User: The target is a DUF2384 domain-containing protein from Nocardioides.

Target sequence: MAEQVGPDFYDERAMGEALGSDGEPLAPVEVRALREARKVLALPTADGYWVFPTWQVVDGAVLPGVAEVMAAFEGAPVWSVGLWMTTPDEQWHGRTPAEVLRSGDAETVVEAAADTAARWA

Starting minibinder: NEVEKLERKMNKMAEKNFKWIRENAGGGGSSSSSRKKKSPAFIAKRQRKLLKIFEKYMKKYKKLKKKEKKKKQ

In silico complex, binder last:
């Protein structure tokens, strides 16, 4: 979406469409499995359904580093992870962790996630 | 329980913040409303401030989870 700024979310169906391969969207059960395995960042709304930040999907695949960030933040409320992923950080010259992942530098983001999770403990 | 209540509070605060960003950032809304958009610097400052608040709540949350685990022994 060329005119979008700020965070956007897929619902479960749209997430499956975004992650499809060979022109076939993932079924809802497959998207749910990714959420439960913490392979994607999924956020529960106050209304009780799940949304998925759009930034984590590029070319039909979950960005490298997302699963590792989720693992680093094990036990933390997922909205806290969502907030961290979209907060500009001076170490990346005002870019967010999500923007740095999208630039292809997963290692620095995963390391920062581990450092942050340790400070939260 | 206290752990669930704190988690819901943190989730609600974060969700409200994302909705606020959608309404106040430059995301395609220049033609639709009298609402004044906020600069990227203003939004970034607000995000960093909220994250610092979350760090304090996270320490409380982790302590409550640890206390709750001991009670169930």
């Amino acid at each position: 979406m060329a005119e979008q700024v700020g965070p956007d979310f897929y619902d479960e169906r749209a997430m499956g469409e975004a992650l499809g391969s060979d022109g076939e969207p993932l079924a809802p059960v497959e998207v749910r499995a990714l959420r439960e395995a913490r392979k994607v960042l999924a956020l529960p709304t106050a209304d009780g359904y799940w949304v998925f930040p759009t930034w984590q999907v590029v070319d039909g695949a979950v960005l490298p580093g997302v699963a590792e960030v989720m693992a680093a933040f094990e036990g933390a409320p997922v909205w806290s992870v969502g907030l961290w992923m979209t907060t500009p950080d001076e170490q990346w010259h005002g870019r967010t962790p999500a923007e740095v992942l999208r630039s292809g530098d997963a290692e620095t983001v995963v390391e920062a996630a581990a450092d942050t999770a340790a400070r939260w403990a | 329980n206290e752990v669930e209540k704190l988690e819901r509070k943190m989730n609600k605060m974060a969700e409200k913040n994302f909705k606020w960003i959608r309404e106040n950032a430059g995301g395609g809304g220049s033609s639709s409303s009298s609402r004044k958009k906020k600069s990227p610097a203003f939004i970034a400052k607000r995000q960093r401030k909220l994250l610092k608040i979350f760090e304090k709540y996270m320490k409380k949350y982790k302590k409550l989870k640890k206390k709750e685990k001991k009670k169930k022994q």

Expert: Every structure and effect here comes from computer prediction, and none is confirmed by experiment.

User: The first mutant swaps L to E at position 51, in the binder's second helix. The leucine rests against the target's L83, W84 and T87. What happens?

Expert: Predicted affinity is far lower, and the model finds no reliable placement for the binder. Burying a charge against this largely nonpolar patch is probably too costly. The starting sequence remains the working design.

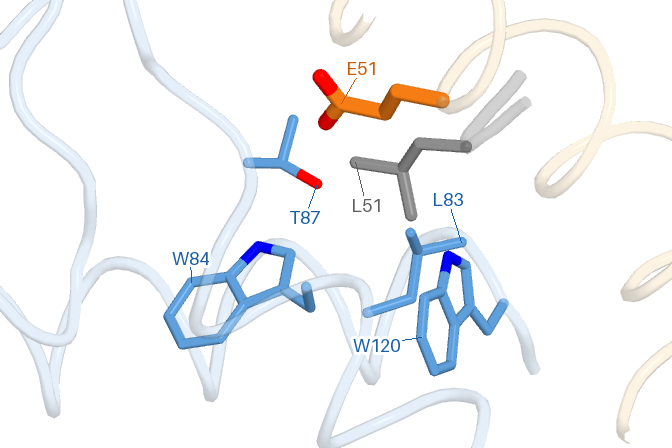
L to E at position 51 near the target's L83, W84, T87 and W120, with the old side chain gray, the new one orange and target residues blue. These views use one predicted model apiece and draw its polar contacts as dashes; only those that persist from model to model count as bonds in the text.

User: What about L to V at position 50 with M to Q at position 58? Binder L50 touches the target's L83, and M58 touches its A76, P77 and W120.

Expert: Computed binding is about the same, so neither swap is kept. V50 still meets L83. Q58 keeps W120 and hydrogen-bonds to the target's S80, but leaves A76 and P77. Binder residues Q47 and F54 also shed contacts, so gains and losses may cancel.

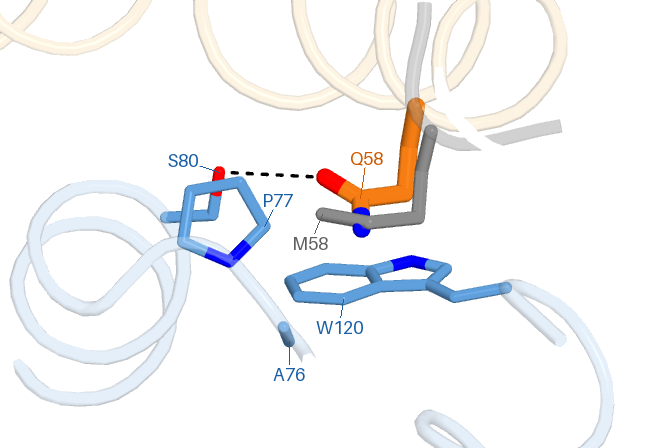
M to Q at position 58, with the target's A76, P77, S80 and W120.

User: Binder A44, in the second helix, sits against the target's P88. What does A to L at position 44 do?

Expert: Computed binding goes down sharply, leaving no trustworthy pose. There may be too little room beside that loop for leucine. A44 stays.

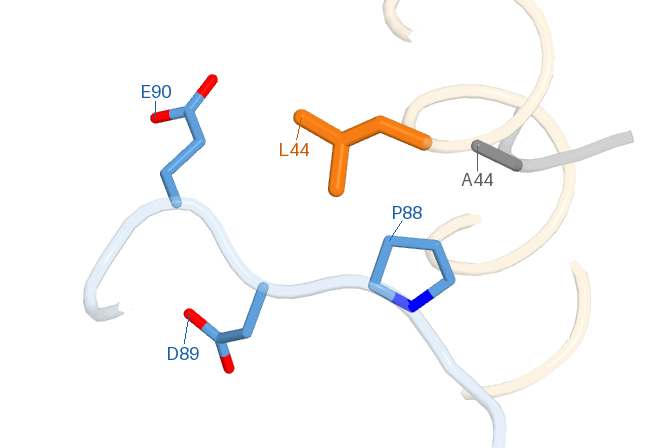
A to L at position 44, with the target's P88, D89 and E90.

User: In the first helix, M10 contacts the target's P77. How does M to A at position 10 fare?

Expert: Predicted affinity is much lower, and the binder's position becomes uncertain. Alanine is probably too short to cover the proline ring as methionine does, so M10 is retained.

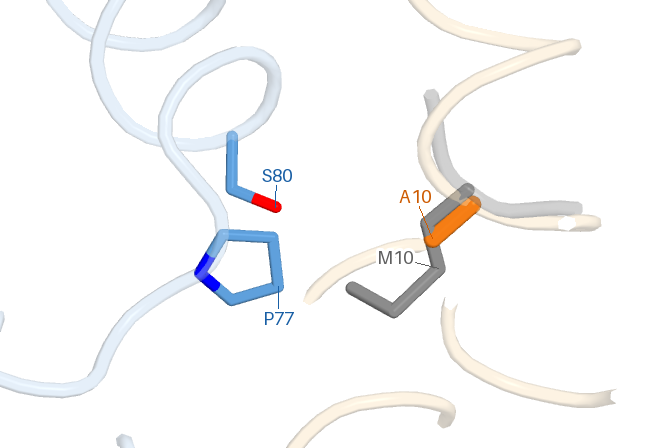
M to A at position 10, with the target's P77 and S80.

User: Its neighbor N11 lies against the target's W79. And N to F at position 11?

Expert: Computed binding goes far down, with no dependable complex. Aromatic rings can pair well with tryptophan, but this one may be too bulky for the space. The working design keeps N11.

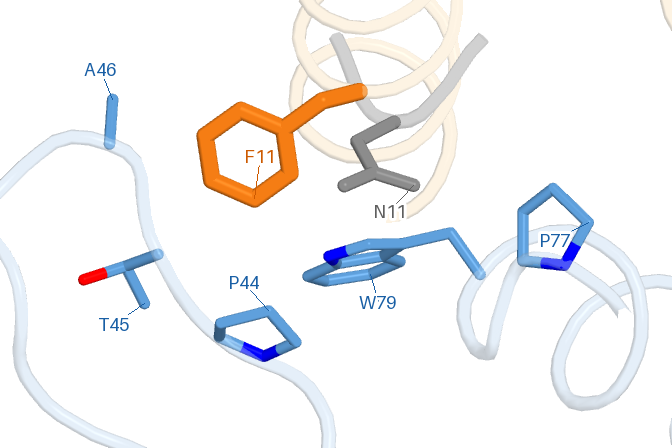
N to F at position 11, with the target's P44, T45, A46, P77 and W79.

User: Back at the leucine touching the target's L83, W84 and T87, what about L to F at position 51?

Expert: Predicted affinity is higher, and this becomes the working design. F51 keeps those partners and reaches the target's W120, likely filling the nonpolar patch more fully. Binder E55 gains a hydrogen bond to W120 and K62 now touches it, although Q47 loses its bond to the backbone of target T86.

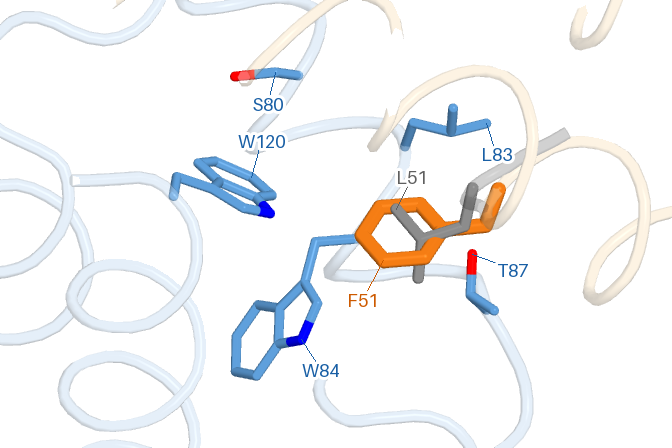
L to F at position 51, with the target's S80, L83, W84, T87 and W120.

User: Next is R to Y at position 22 with F to M at position 51. R22, in the first helix, now touches the target's P7, while F51 meets its L83, W84, T87 and W120.

Expert: Computed binding goes down, and the pair is dropped. Both new residues keep the same partners, though binder K62 loses W120. The contacts explain little here, and neither swap can be blamed alone.

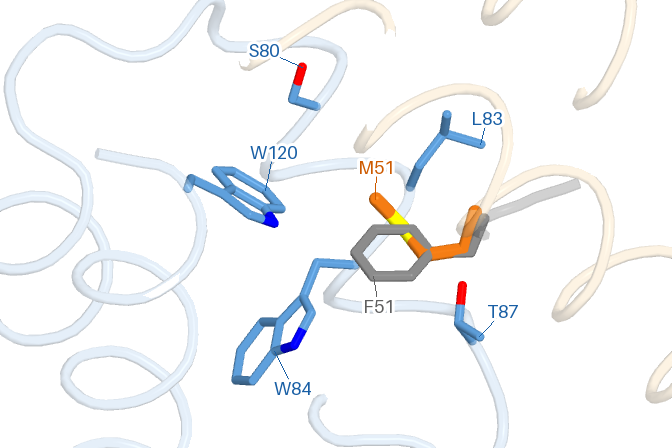
F to M at position 51, with the target's S80, L83, W84, T87 and W120.

User: And R to T at position 22 with E to Y at position 55? R22 touches the target's P7, and E55 lies against its W120 and hydrogen-bonds to it.

Expert: This mutant has far lower predicted affinity and no credible docking, so it is set aside. Tyrosine might crowd W120 or disrupt the hydrogen bond, or threonine might fall short of P7. The pairing leaves the cause open.

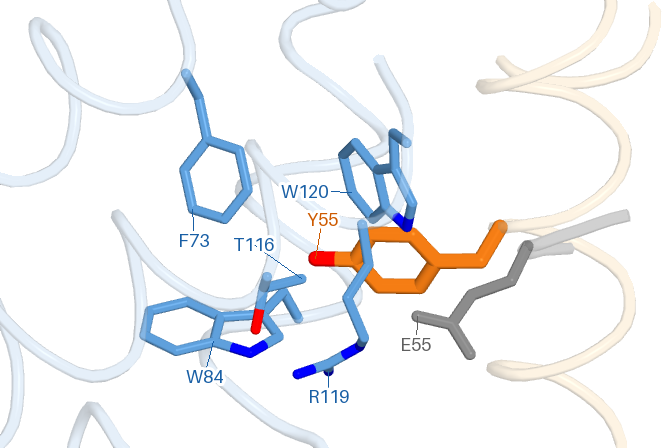
E to Y at position 55, overlaid on the earlier design's pose, with the target's F73, W84, T116, R119 and W120.

User: What about R to K at position 8 with M to T at position 58? R8 has no consistent partner on the target, and M58 touches the target's A76, P77 and W120.

Expert: Computed binding goes up, and both swaps enter the working design. K8 has no regular partner either. T58 keeps P77 and W120 and hydrogen-bonds to the target's S80. Binder Q47 regains its backbone bond and K59 reaches W120, while E7 loses the target's P77 and F18 its G82.

Q58 also bonded to S80, without a gain, so threonine's advantage may be doing so while still touching P77. Its effect is not isolated, though.

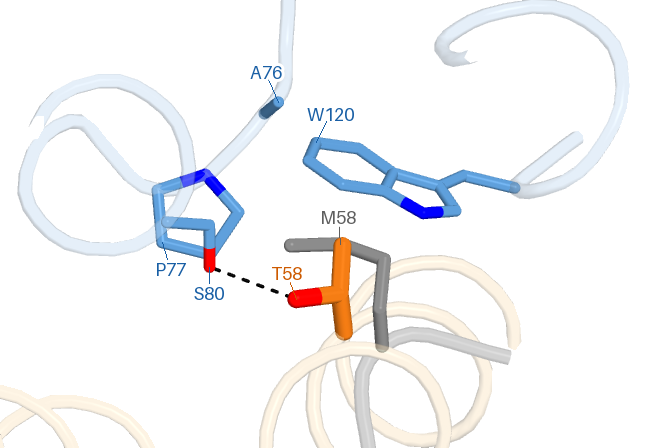
M to T at position 58, with the target's A76, P77, S80 and W120.

User: Now take Q to F at position 47 with F to L at position 51. Q47 hydrogen-bonds to the target's T86 and touches its T87 and P88. F51 meets its L83, W84, T87 and W120.

Expert: Predicted affinity is essentially unchanged, and the working design stands. F47 gives up the hydrogen bonds and lies against L83, T86 and T87, while L51 keeps the phenylalanine's partners. Binder F54 gains the target's W79, and K62 loses W120. Nonpolar contact may be making up for the lost bonds.

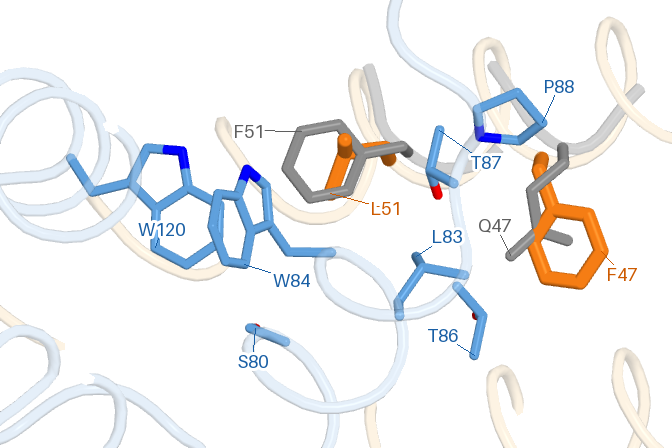
Q to F at position 47 and F to L at position 51, with the target's S80, L83, W84, T86, T87, P88 and W120.

User: How about A to V at position 44 with E to D at position 55? A44 touches the target's P88, and E55 both leans on and hydrogen-bonds to its W120.

Expert: Predicted affinity is lower, so both are discarded. V44 still touches P88. D55 keeps the hydrogen bond and adds a salt bridge to the target's R119, but no longer lies against W120. That lost contact may matter, or valine may crowd the loop, as leucine seemed to.

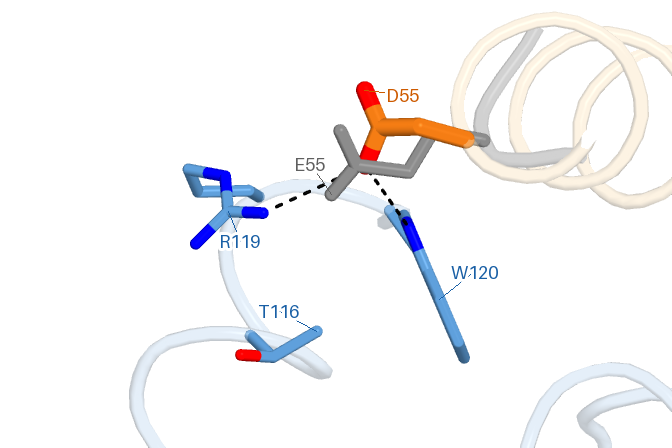
E to D at position 55, with the target's T116, R119 and W120.

User: Another mutant pairs M to F at position 10 with T to D at position 58. Both old residues touch the target's P77, and T58 also meets its W120 and bonds to its S80.

Expert: Down goes computed binding, by a wide margin, and no convincing pose emerges. Aspartate puts a charge between nonpolar rings, and phenylalanine may fit P77 less well than flexible methionine. Either could be responsible, and neither is kept.

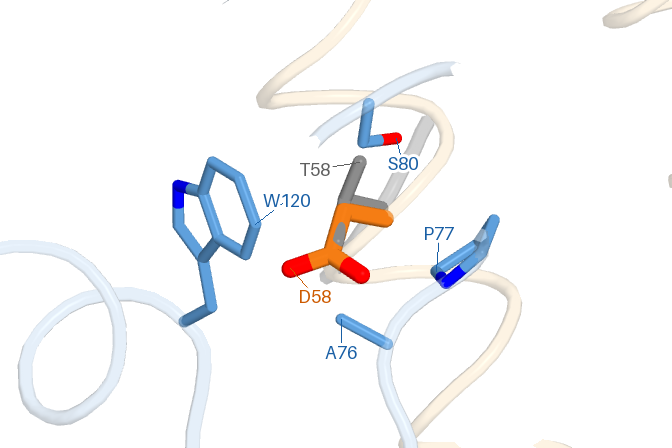
T to D at position 58, overlaid on the earlier design's pose, with the target's A76, P77, S80 and W120.

User: What of A to I at position 14 with K to M at position 62? A14 faces the target's W79 from the first helix, and K62 touches its W120 from the second.

Expert: Predicted affinity is far lower, and the working design is unchanged. Yet I14 adds the target's L83, and M62 adds its G75 and A76. Binder F18 and Q47 no longer rest against target T86, hinting that isoleucine wedges the surfaces apart, though the swaps are not separated.

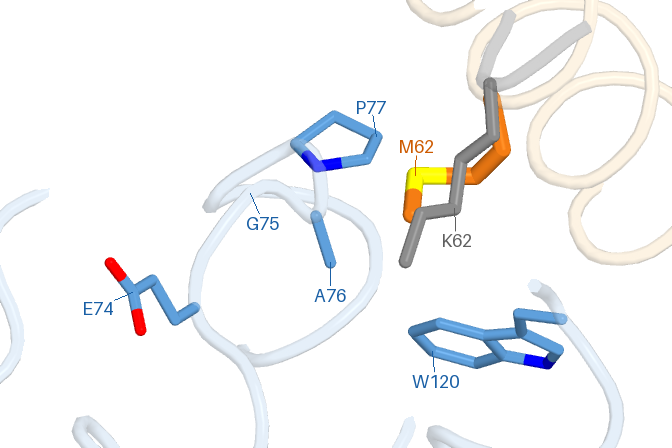
K to M at position 62, with the target's E74, G75, A76, P77 and W120.

User: And Q to F at position 47 with K to F at position 62? Q47 bonds to the target's T86 and touches its T87 and P88, while K62 meets its W120.

Expert: Computed binding goes up, making this the working design. F47 lies against the target's L83 and T86, and F62 spreads across its G75, A76, W120 and A121. Binder F18 loses T86. Since F47 brought no gain in its earlier pairing, the ring at 62 is a plausible contributor, but neither swap is tested alone.

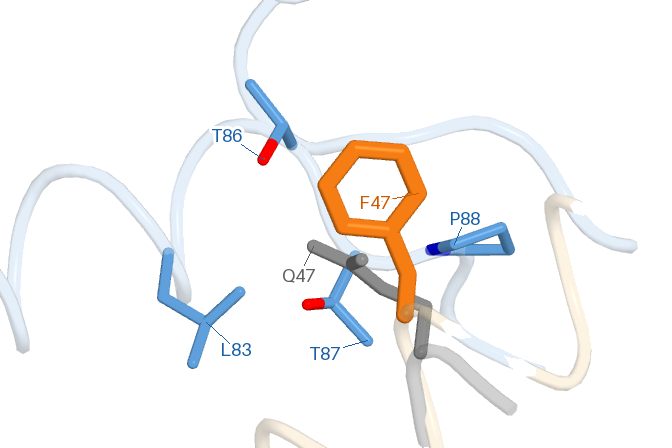
Q to F at position 47, with the target's L83, T86, T87 and P88.

User: Binder L50 touches the target's L83. What does L to M at position 50 change?

Expert: Computed binding holds about level, and L50 stays. Methionine meets L83 too, as valine did, so this position seems to accept several nonpolar shapes.

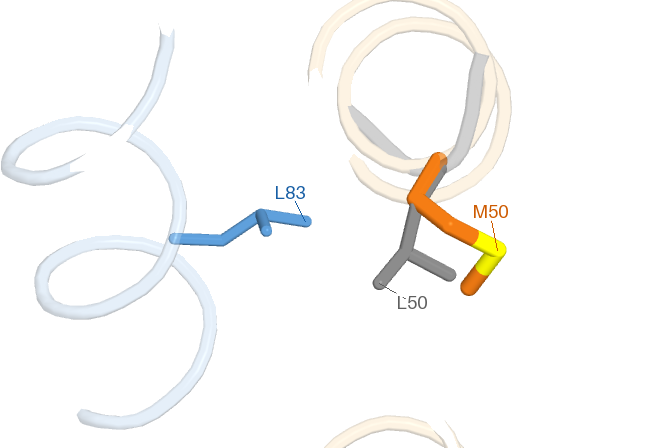
L to M at position 50, with the target's L83.

User: In the first helix, what about E to L at position 7 with I to V at position 21? E7 now lacks a lasting target contact, and I21 touches the target's P7.

Expert: There is little change in predicted affinity, so neither is adopted. Binder L7 reaches the target's P77, and V21 keeps P7. Binder F18 also regains target T86, and F54 meets target W79. Why these additions bring no benefit is unclear.

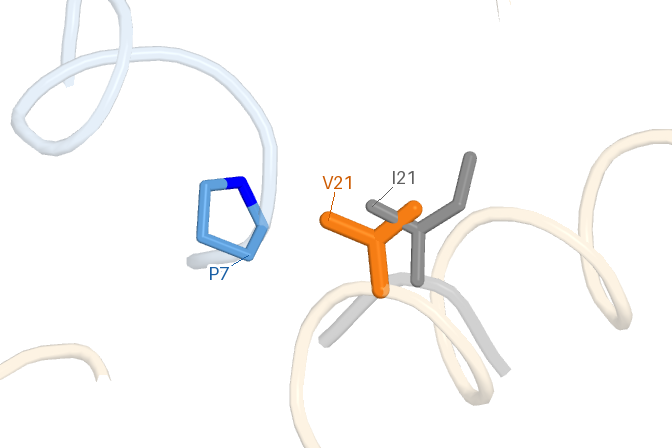
I to V at position 21, with the target's P7.

User: F51 touches the target's L83, W84, T87 and W120. What about F to L at position 51 by itself?

Expert: Predicted affinity is about the same, and F51 remains. Leucine loses W120 but keeps the rest. The ring's earlier advantage apparently depends on context, perhaps because F62 now also covers W120.

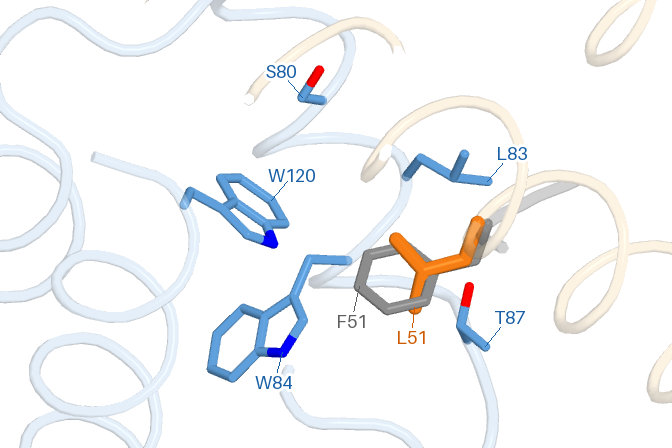
F to L at position 51, with the target's S80, L83, W84, T87 and W120.

User: Which design comes out best overall?

Expert: The working design, with a confidently modelled interface and far higher predicted affinity than the start. It carries R to K at position 8, Q to F at position 47, L to F at position 51, M to T at position 58 and K to F at position 62.

Final sequence: NEVEKLEKKMNKMAEKNFKWIRENAGGGGSSSSSRKKKSPAFIAKRFRKLFKIFEKYTKKYFKLKKKEKKKKQ

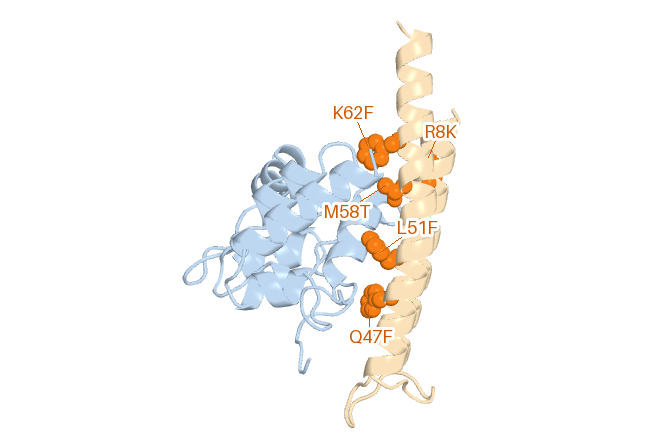
The whole final complex, with the target pale blue, the binder pale orange and side chains that differ from the start as orange spheres.

User: What does this target want from a binder?

Expert: The predictions favor two helices covering a mostly nonpolar surface around the target's P77, W79, L83, W84 and W120. On the binder's first helix, they favor methionine at 10 against P77 and compact residues at 11 and 14 against W79. E15 bonds to the backbone of target A46, and F18 spans the target's P7, F9, W79 and L83, though neither is varied.

On the second helix, they favor a sizable hydrophobic residue at 51, phenylalanine or, in the final setting, leucine. Around the target's W120, they favor glutamate at 55, threonine at 58 bonding to target S80, and phenylalanine at 62, although that evidence comes from paired swaps. Position 47 accommodates glutamine or phenylalanine, and 50 accepts several nonpolar residues.

They disfavor a negative charge at 51 and possibly 58, alanine at 10, and added bulk at 11, 44 and possibly 14. Extra contacts or a new salt bridge do not by themselves mean higher predicted affinity.